Our target is a heavy-metal-associated domain-containing protein from Clostridia, possibly just one domain of it, with this sequence: MSRRYHVYSLSDPSKAQRIVGEIGKMDGVKKVDISEDLREMDIDADSAEFSAVMDRVVNICNKVSYGCEVKYKFS

The binder is a nanobody, numbered sequentially rather than by an antibody scheme, and it starts as: QVQLQESGGGLVQAGGSLRLSCAVSGSNIRIYSVGWYRQAPGKQREFVASISSDGSTDYRDSVKGRFTISRDNAKNTVYLQMNSLKPEDTAVYYCNAFVIPLDNGYTGYNYWGQGTQVTVSS

Co-folded model of the target and the binder:
Amino acid sequence: MSRRYHVYSLSDPSKAQRIVGEIGKMDGVKKVDISEDLREMDIDADSAEFSAVMDRVVNICNKVSYGCEVKYKFS
Amino acid sequence: QVQLQESGGGLVQAGGSLRLSCAVSGSNIRIYSVGWYRQAPGKQREFVASISSDGSTDYRDSVKGRFTISRDNAKNTVYLQMNSLKPEDTAVYYCNAFVIPLDNGYTGYNYWGQGTQVTVSS
């Protein structure tokens, strides 16, 4: 299951790479991608675990880059 | 297509040893972080050990000193040597491989094997 999110308050490429590494190693996550402009994130994860995955994703983003938020991109 | 195949599981008495193997096909493990996770019935999957592409290792505290992870890049295989096994080590053991293929890229890929059963009798 793949979902896309808007990313806010992320401007440092090295922090973006740390976020990819932290999220990508999570149980239930198959793929994570942050766009080149650092404004979008795609997450492919098991559908049954997606809520728990996103709770941890929010914490990882803010911990690695203070104030970084993700919001579901309505398609 | 990247595929991971675990082997080496089985039934063993407490205090015994097992060596798990994770053979990777479809890609070279040299650039991967490879690890082992385990899941007992009714419990969440938990981290056991990992080995990064540079050879750095990490272990769950409860297995430190008993388990050793190693990699053989020539055989495209990662091993978990499990010594001094305890009944609480009983679980399905899963191999995991993670990579960011491009240096300084923003895309991470995570692959899982199907698991191998380890049963430690008291």
């Amino acid at each position: 299951m793949s979902r896309r999110y808007h990313v806010y308050s992320l401007s440092d490429p090295s922090k973006a790479q740390r976020i990819v590494g932290e999220i990508g190693k999570m149980d239930g996550v198959k793929k994570v991608d942050i766009s080149e402009d650092l404004r979008e994130m795609d997450i492919d994860a098991d559908s049954a675990e997606f809520s728990a995955v996103m709770d941890r994703v929010v914490n990882i983003c803010n911990k690695v880059s203070y104030g970084c938020e993700v919001k579901y991109k309505f398609s | 297509q990247v595929q991971l195949q675990e082997s080496g599981g089985g039934l063993v008495q407490a205090g015994g040893s097992l060596r798990l193997s994770c053979a990777v096909s479809g890609s070279n493990i040299r650039i991967y972080s490879v690890g082992w996770y385990r899941q007992a019935p009714g419990k969440q999957r938990e981290f056991v050990a990992s080995i990064s592409s540079d050879g750095s290792t990490d272990y769950r505290d409860s297995v430190k000193g008993r388990f050793t992870i190693s990699r053989d890049n020539a055989k495209n295989t990662v091993y978990l040597q499990m010594n001094s096994l305890k009944p609480e080590d009983t679980a399905v053991y899963y191999c995991n491989a993670f990579v960011i293929p491009l240096d300084n890229g923003y895309t991470g890929y995570n692959y899982w094997g199907q698991g191998t059963q380890v049963t430690v009798s008291s």

The site spans a target helix, from about P13 to K25, and the strand from K30 to I34 with its flanking loops. The binder's CDR3 runs along that strand, with G108 and Y106 pairing backbone to backbone with target V32 and I34, while its F98 and I100 rest on the helix. From the framework, R45 forms a salt bridge with target D27.

Every structure and every change in binding here is a computational prediction, not an observation. Each design is made from the best so far, the working design, and compared with it.

We begin in CDR3 with Y109→H, and predicted affinity falls sharply. The binder's tyrosine lies against target K31, whereas the histidine design has no reliable pose. Histidine may be a poor neighbor for lysine, but without a pose that is only a guess.

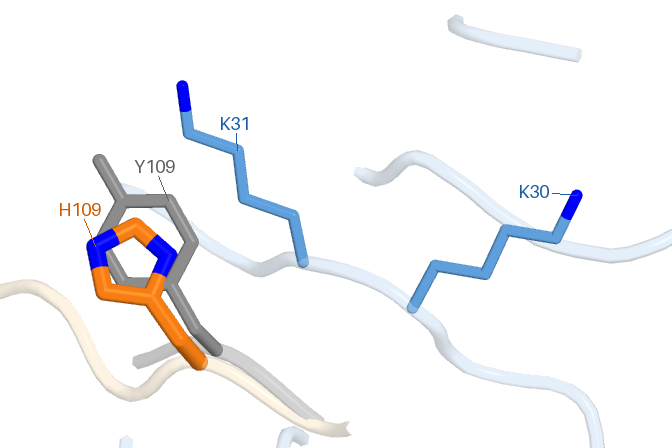
Y109→H overlaid on the earlier pose near target K30 and K31, with the old side chain gray, the new one orange and target residues blue. Here and below, any dashes link polar atoms that lie close in one sampled model; only those that persist from model to model count as bonds in the text.

Y106→F is predicted to impair binding. This binder tyrosine nestles between helix and strand, against target P13, A16, Q17, I34, E36 and L38. Phenylalanine lacks only the hydroxyl, yet its placement is uncertain, suggesting that this partly polar pocket prefers a ring with a polar tip.

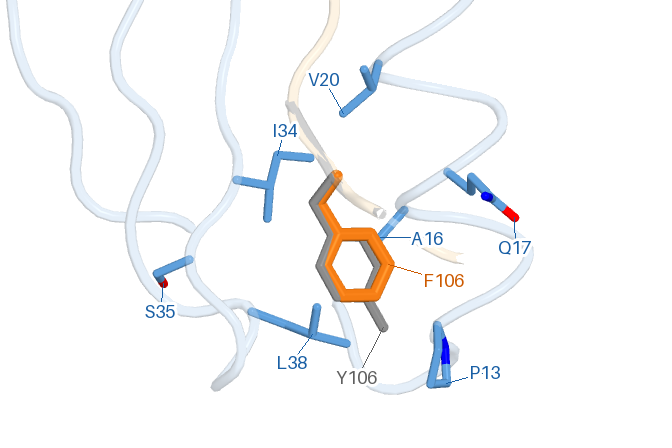
Y106→F among target P13, A16, Q17, V20, I34 and L38.

At the same position, Y106→S is computed to be strongly unfavorable. Serine offers a hydroxyl but no ring, and no dependable pose emerges. It is presumably far too short to fill the space between target P13, I34 and L38.

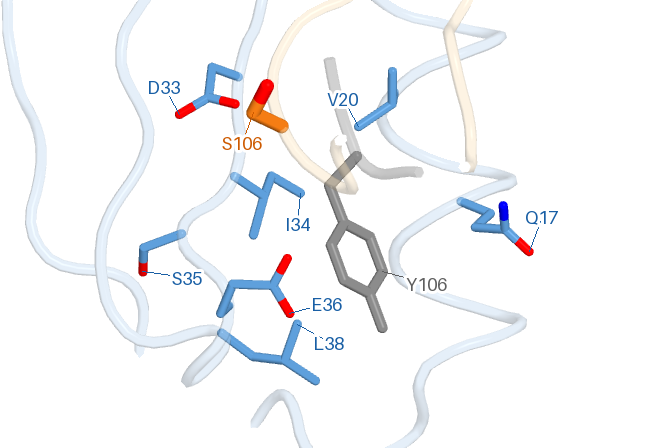
Y106→S overlaid on the earlier pose near target Q17, I34, E36 and L38.

With I100→F, the nanobody is predicted to bind much more weakly. Its isoleucine makes a hydrophobic contact with V20 on the target helix. Phenylalanine is hydrophobic too, but the pose becomes uncertain, perhaps because a broad, rigid ring does not fit there.

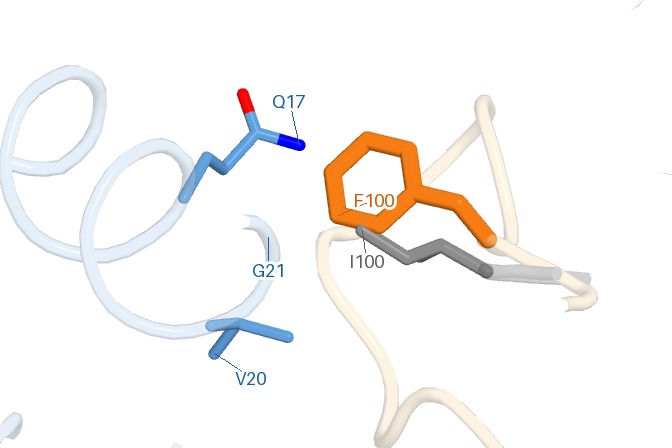
I100→F overlaid on the earlier pose beside target Q17, V20 and G21.

Y106→P underperforms badly in silico, with no trustworthy pose. Proline gives up the tyrosine's packing, and it also lacks an amide hydrogen and restricts the backbone. Either difference could disturb a residue that pairs with the main chain of target I34.

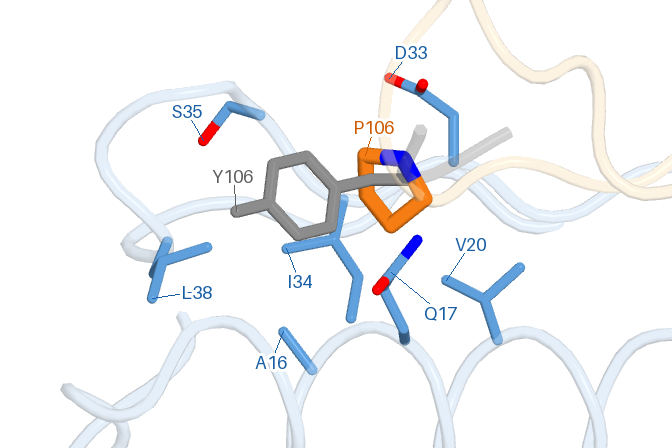
Y106→P overlaid on the earlier pose near target A16, Q17, I34 and L38.

Next comes Y109→V, which is predicted to impair binding severely. The tyrosine's contact with target K31 gives way to an unsettled complex. A short, branched hydrocarbon may have little to offer a long, charged lysine.

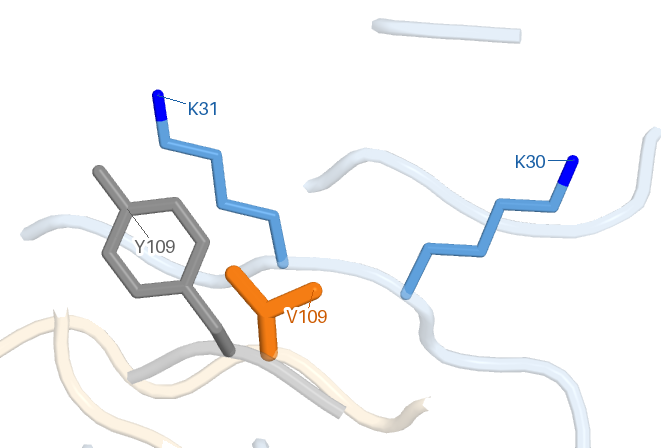
Y109→V overlaid on the earlier pose beside target K30 and K31.

For N104→L, predicted affinity falls steeply. The binder's asparagine hydrogen-bonds to target Q17 through its backbone, which leucine could do in principle, yet the design cannot be placed reliably. One possibility is that asparagine supports a turn in CDR3 that leucine adopts less readily.

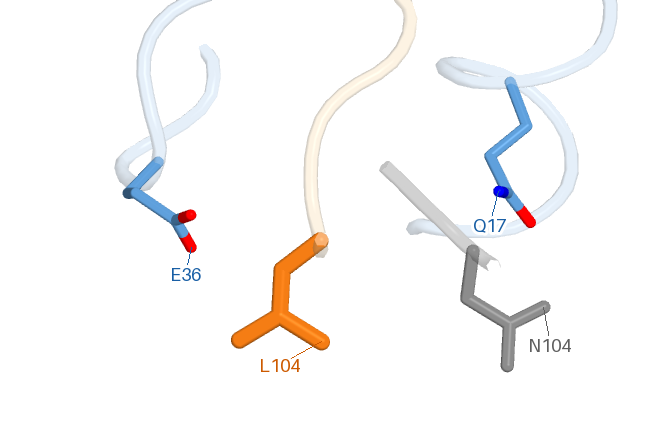
N104→L overlaid on the earlier pose near target Q17 and E36.

Y106→H is computed to be highly unfavorable, and its pose is uncertain. Histidine is aromatic and polar, but smaller than tyrosine. Since phenylalanine costs less than histidine, serine or proline, the pocket beside target I34 seems to want a large ring first and the hydroxyl second.

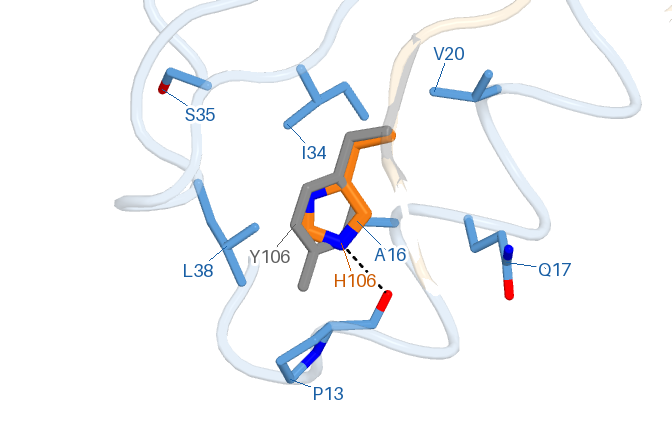
Y106→H among target P13, A16, Q17, V20, I34 and L38.

D103→Y underperforms in silico. Neither the aspartate nor the tyrosine at this CDR3 position keeps a stable contact with the target, so the contacts do not explain the loss. An indirect effect on the loop is possible.

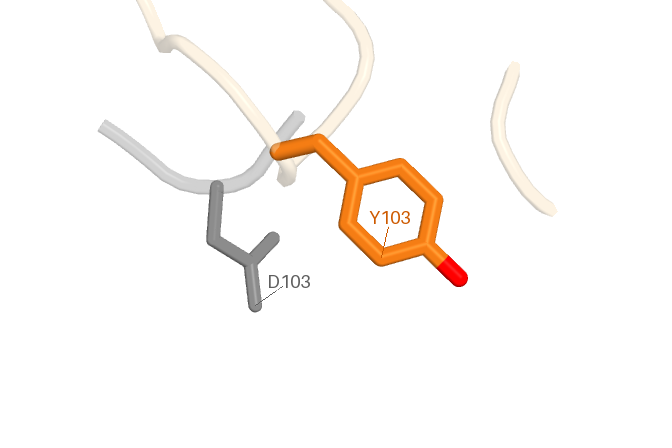
D103→Y with the old binder overlaid on the new pose and no target residue close enough to draw.

The F98→R design is predicted to bind far more weakly. The binder's phenylalanine covers target G21, G24 and K25, where the glycines leave a flat patch of helix well suited to a ring. Arginine yields no convincing pose, plausibly because it loses that fit and brings positive charge close to K25.

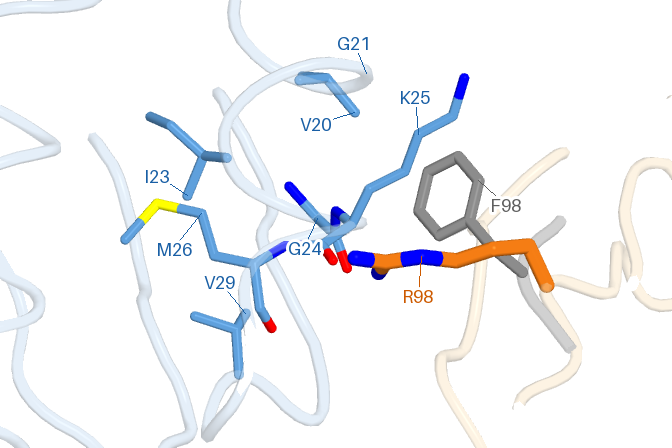
F98→R overlaid on the earlier pose near target V20, G21, G24 and K25.

G105→N brings a large fall in predicted affinity. The binder's glycine only grazes target Q17, and with asparagine the pose is no longer dependable. So faint an original contact does not account for a loss of this size.

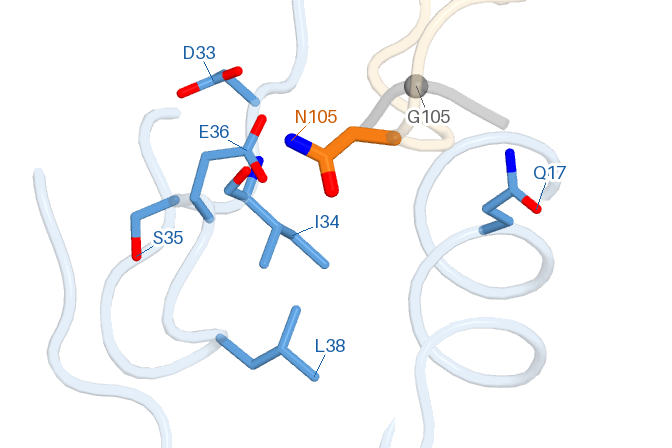
G105→N overlaid on the earlier pose near target Q17, I34, S35 and E36.

N104→Y is predicted to impair binding greatly. As with leucine, there is no secure pose in which to look for the backbone bond to target Q17. Both replacements are larger and more hydrophobic than asparagine, so this part of the loop may prefer a compact, polar residue.

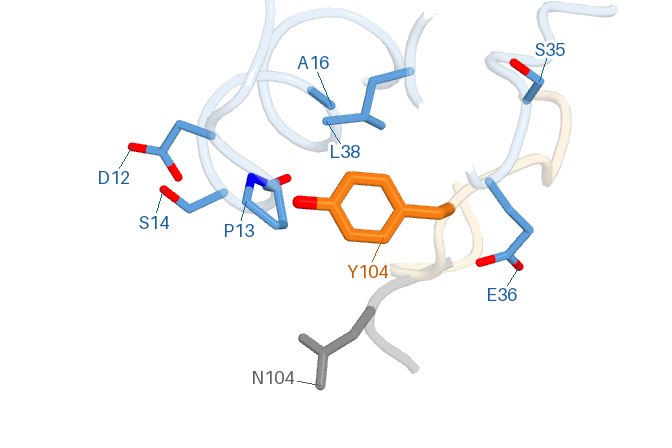
N104→Y overlaid on the earlier pose near target P13, S14, A16 and E36.

In CDR1, S33→Y is predicted to improve binding. The binder's serine has no lasting contact with the target, while tyrosine reaches K25 and lies against it. An aromatic face suits both the hydrocarbon stem and the charge of lysine, which probably explains the gain. This becomes the working design.

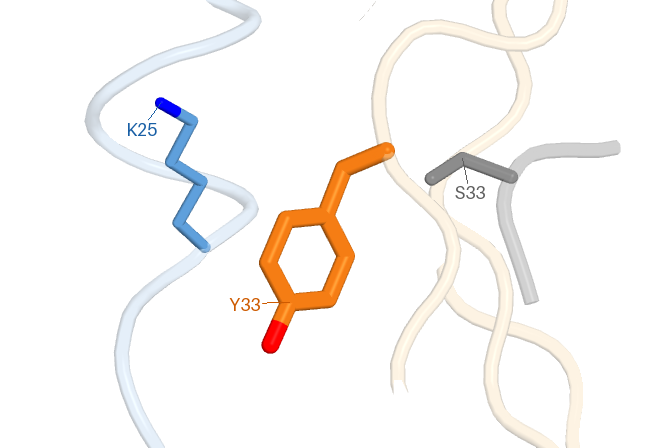
S33→Y beside target K25.

On that background, N110→E is computed to be unfavorable. Glutamate keeps this CDR3 residue's packing and backbone pairing with target K30, but loses the hydrogen bonds to the main chain of G24 and V29. Asparagine can donate to backbone carbonyls and a carboxylate cannot, which is the likely cause. A new hydrogen bond from binder R30 to target Q17 does not make up the difference.

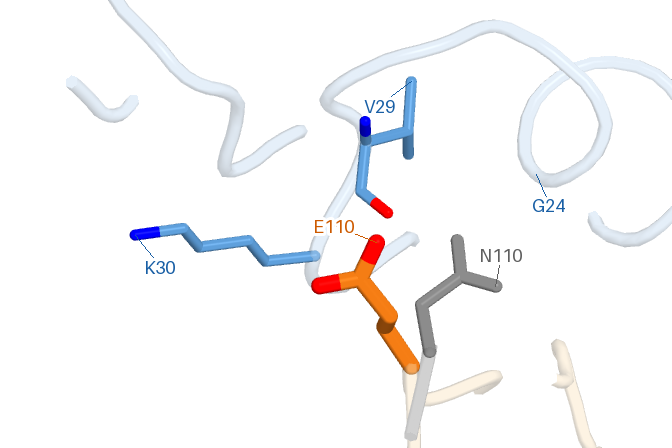
N110→E near target G24, V29 and K30.

G105→D leaves predicted affinity essentially unchanged. Where the binder's glycine brushes target Q17, aspartate rests against it and forms a hydrogen bond, perhaps gaining only as much as it costs in lost water or loop freedom. The position can evidently hold a side chain, though why aspartate fares so much better than asparagine is unclear. The working design keeps glycine.

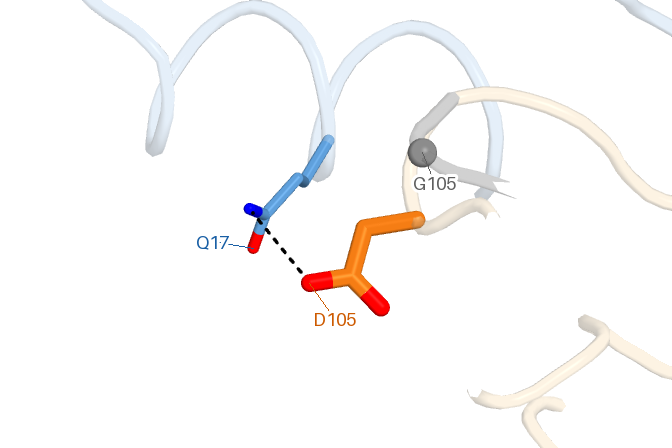
G105→D beside target Q17.

Y109→E outperforms the working design in silico. Glutamate lies against target K31 as tyrosine does, and binder T107 gains a hydrogen bond to the backbone of target V32. No salt bridge appears, but a negative charge near K30 and K31 may offer an attraction that histidine and valine lack. The mutation is carried forward, giving S33→Y/Y109→E.

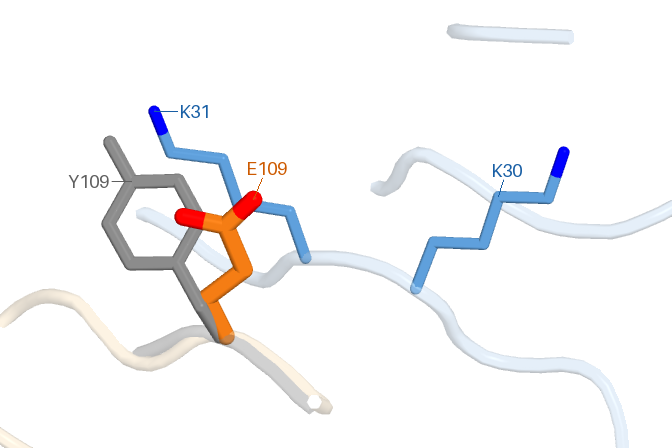
Y109→E beside target K30 and K31.

With G108→P, predicted affinity falls dramatically. The binder's glycine pairs with the backbone of target V32, and the proline design has no reliable pose. Proline's ring removes the amide hydrogen and adds bulk where the chains run close, so it probably disrupts the pairing.

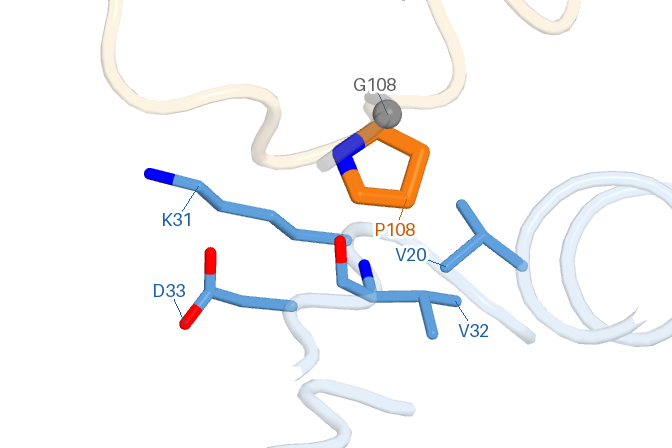
G108→P overlaid on the earlier pose near target V20, K31, V32 and D33.

Back in CDR1, Y32→L is predicted to bind much more weakly. In the working design, this tyrosine lies against target G21 and K25 and hydrogen-bonds to E22; leucine keeps only G21. Binder S52 also loses its hydrogen bond to K25, and F98 its contact with G21, although Y33 gains packing and a hydrogen bond at target G24. The ring and hydroxyl of Y32 appear to help seat this whole group on the helix.

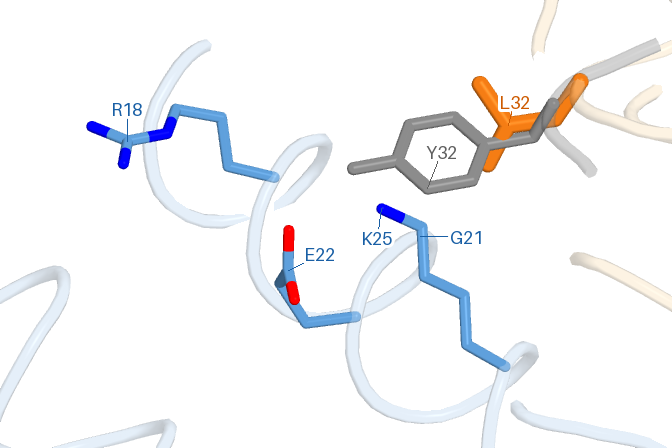
Y32→L near target R18, G21, E22 and K25.

G108→A is computed to be very unfavorable, again without a dependable pose. Unlike proline, alanine retains the amide hydrogen for pairing with target V32. That both fare so poorly suggests there is no room for even a methyl group, or that the backbone needs a shape only glycine readily adopts.

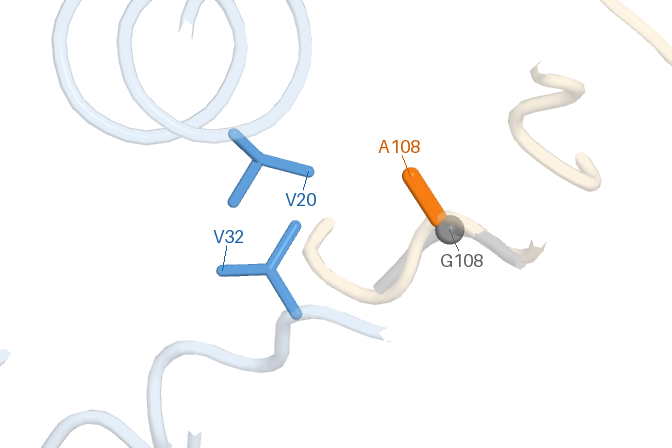
G108→A beside target V20 and V32.

The best design overall is therefore S33→Y/Y109→E, which has a confidently modelled interface and is predicted to bind far more tightly than the starting nanobody: QVQLQESGGGLVQAGGSLRLSCAVSGSNIRIYYVGWYRQAPGKQREFVASISSDGSTDYRDSVKGRFTISRDNAKNTVYLQMNSLKPEDTAVYYCNAFVIPLDNGYTGENYWGQGTQVTVSS

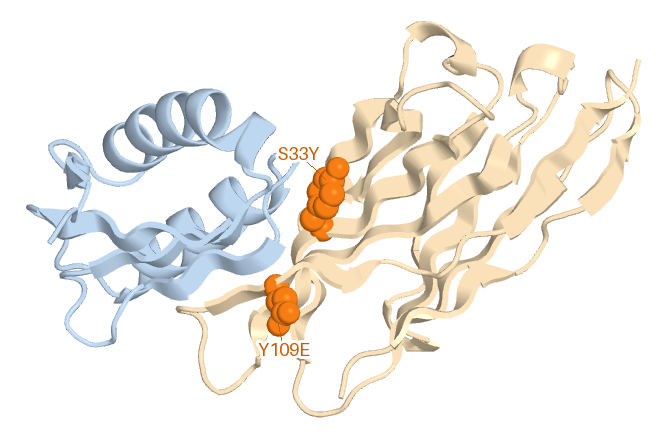
The whole final complex, with the target pale blue, the binder pale orange and the side chains that differ from the start as orange spheres.

So what does this target want? Along its strand, the predictions favor close backbone pairing from binder positions 106, 108 and 110. That means tyrosine at 106 to fill the pocket between helix and strand, glycine at 108 opposite target V32, and asparagine at 110 to reach the main chain of G24 and V29. Beside target K31, glutamate is the best of the residues tried at binder position 109.

On the helix, the predictions favor aromatic side chains from the binder: F98 over the flat glycine patch, Y32 reaching target E22 and K25, and Y33 against K25. They also favor keeping binder I100, D103 and N104, although none has a steady contact in the final model.

The changes they disfavor are a smaller residue at 106, proline or alanine at 108, arginine at 98, leucine at 32, glutamate at 110, histidine or valine at 109, and the bulkier residues tried at 100, 103 and 104. At 105, asparagine is costly and aspartate merely neutral, so an extra hydrogen bond need not mean tighter predicted binding.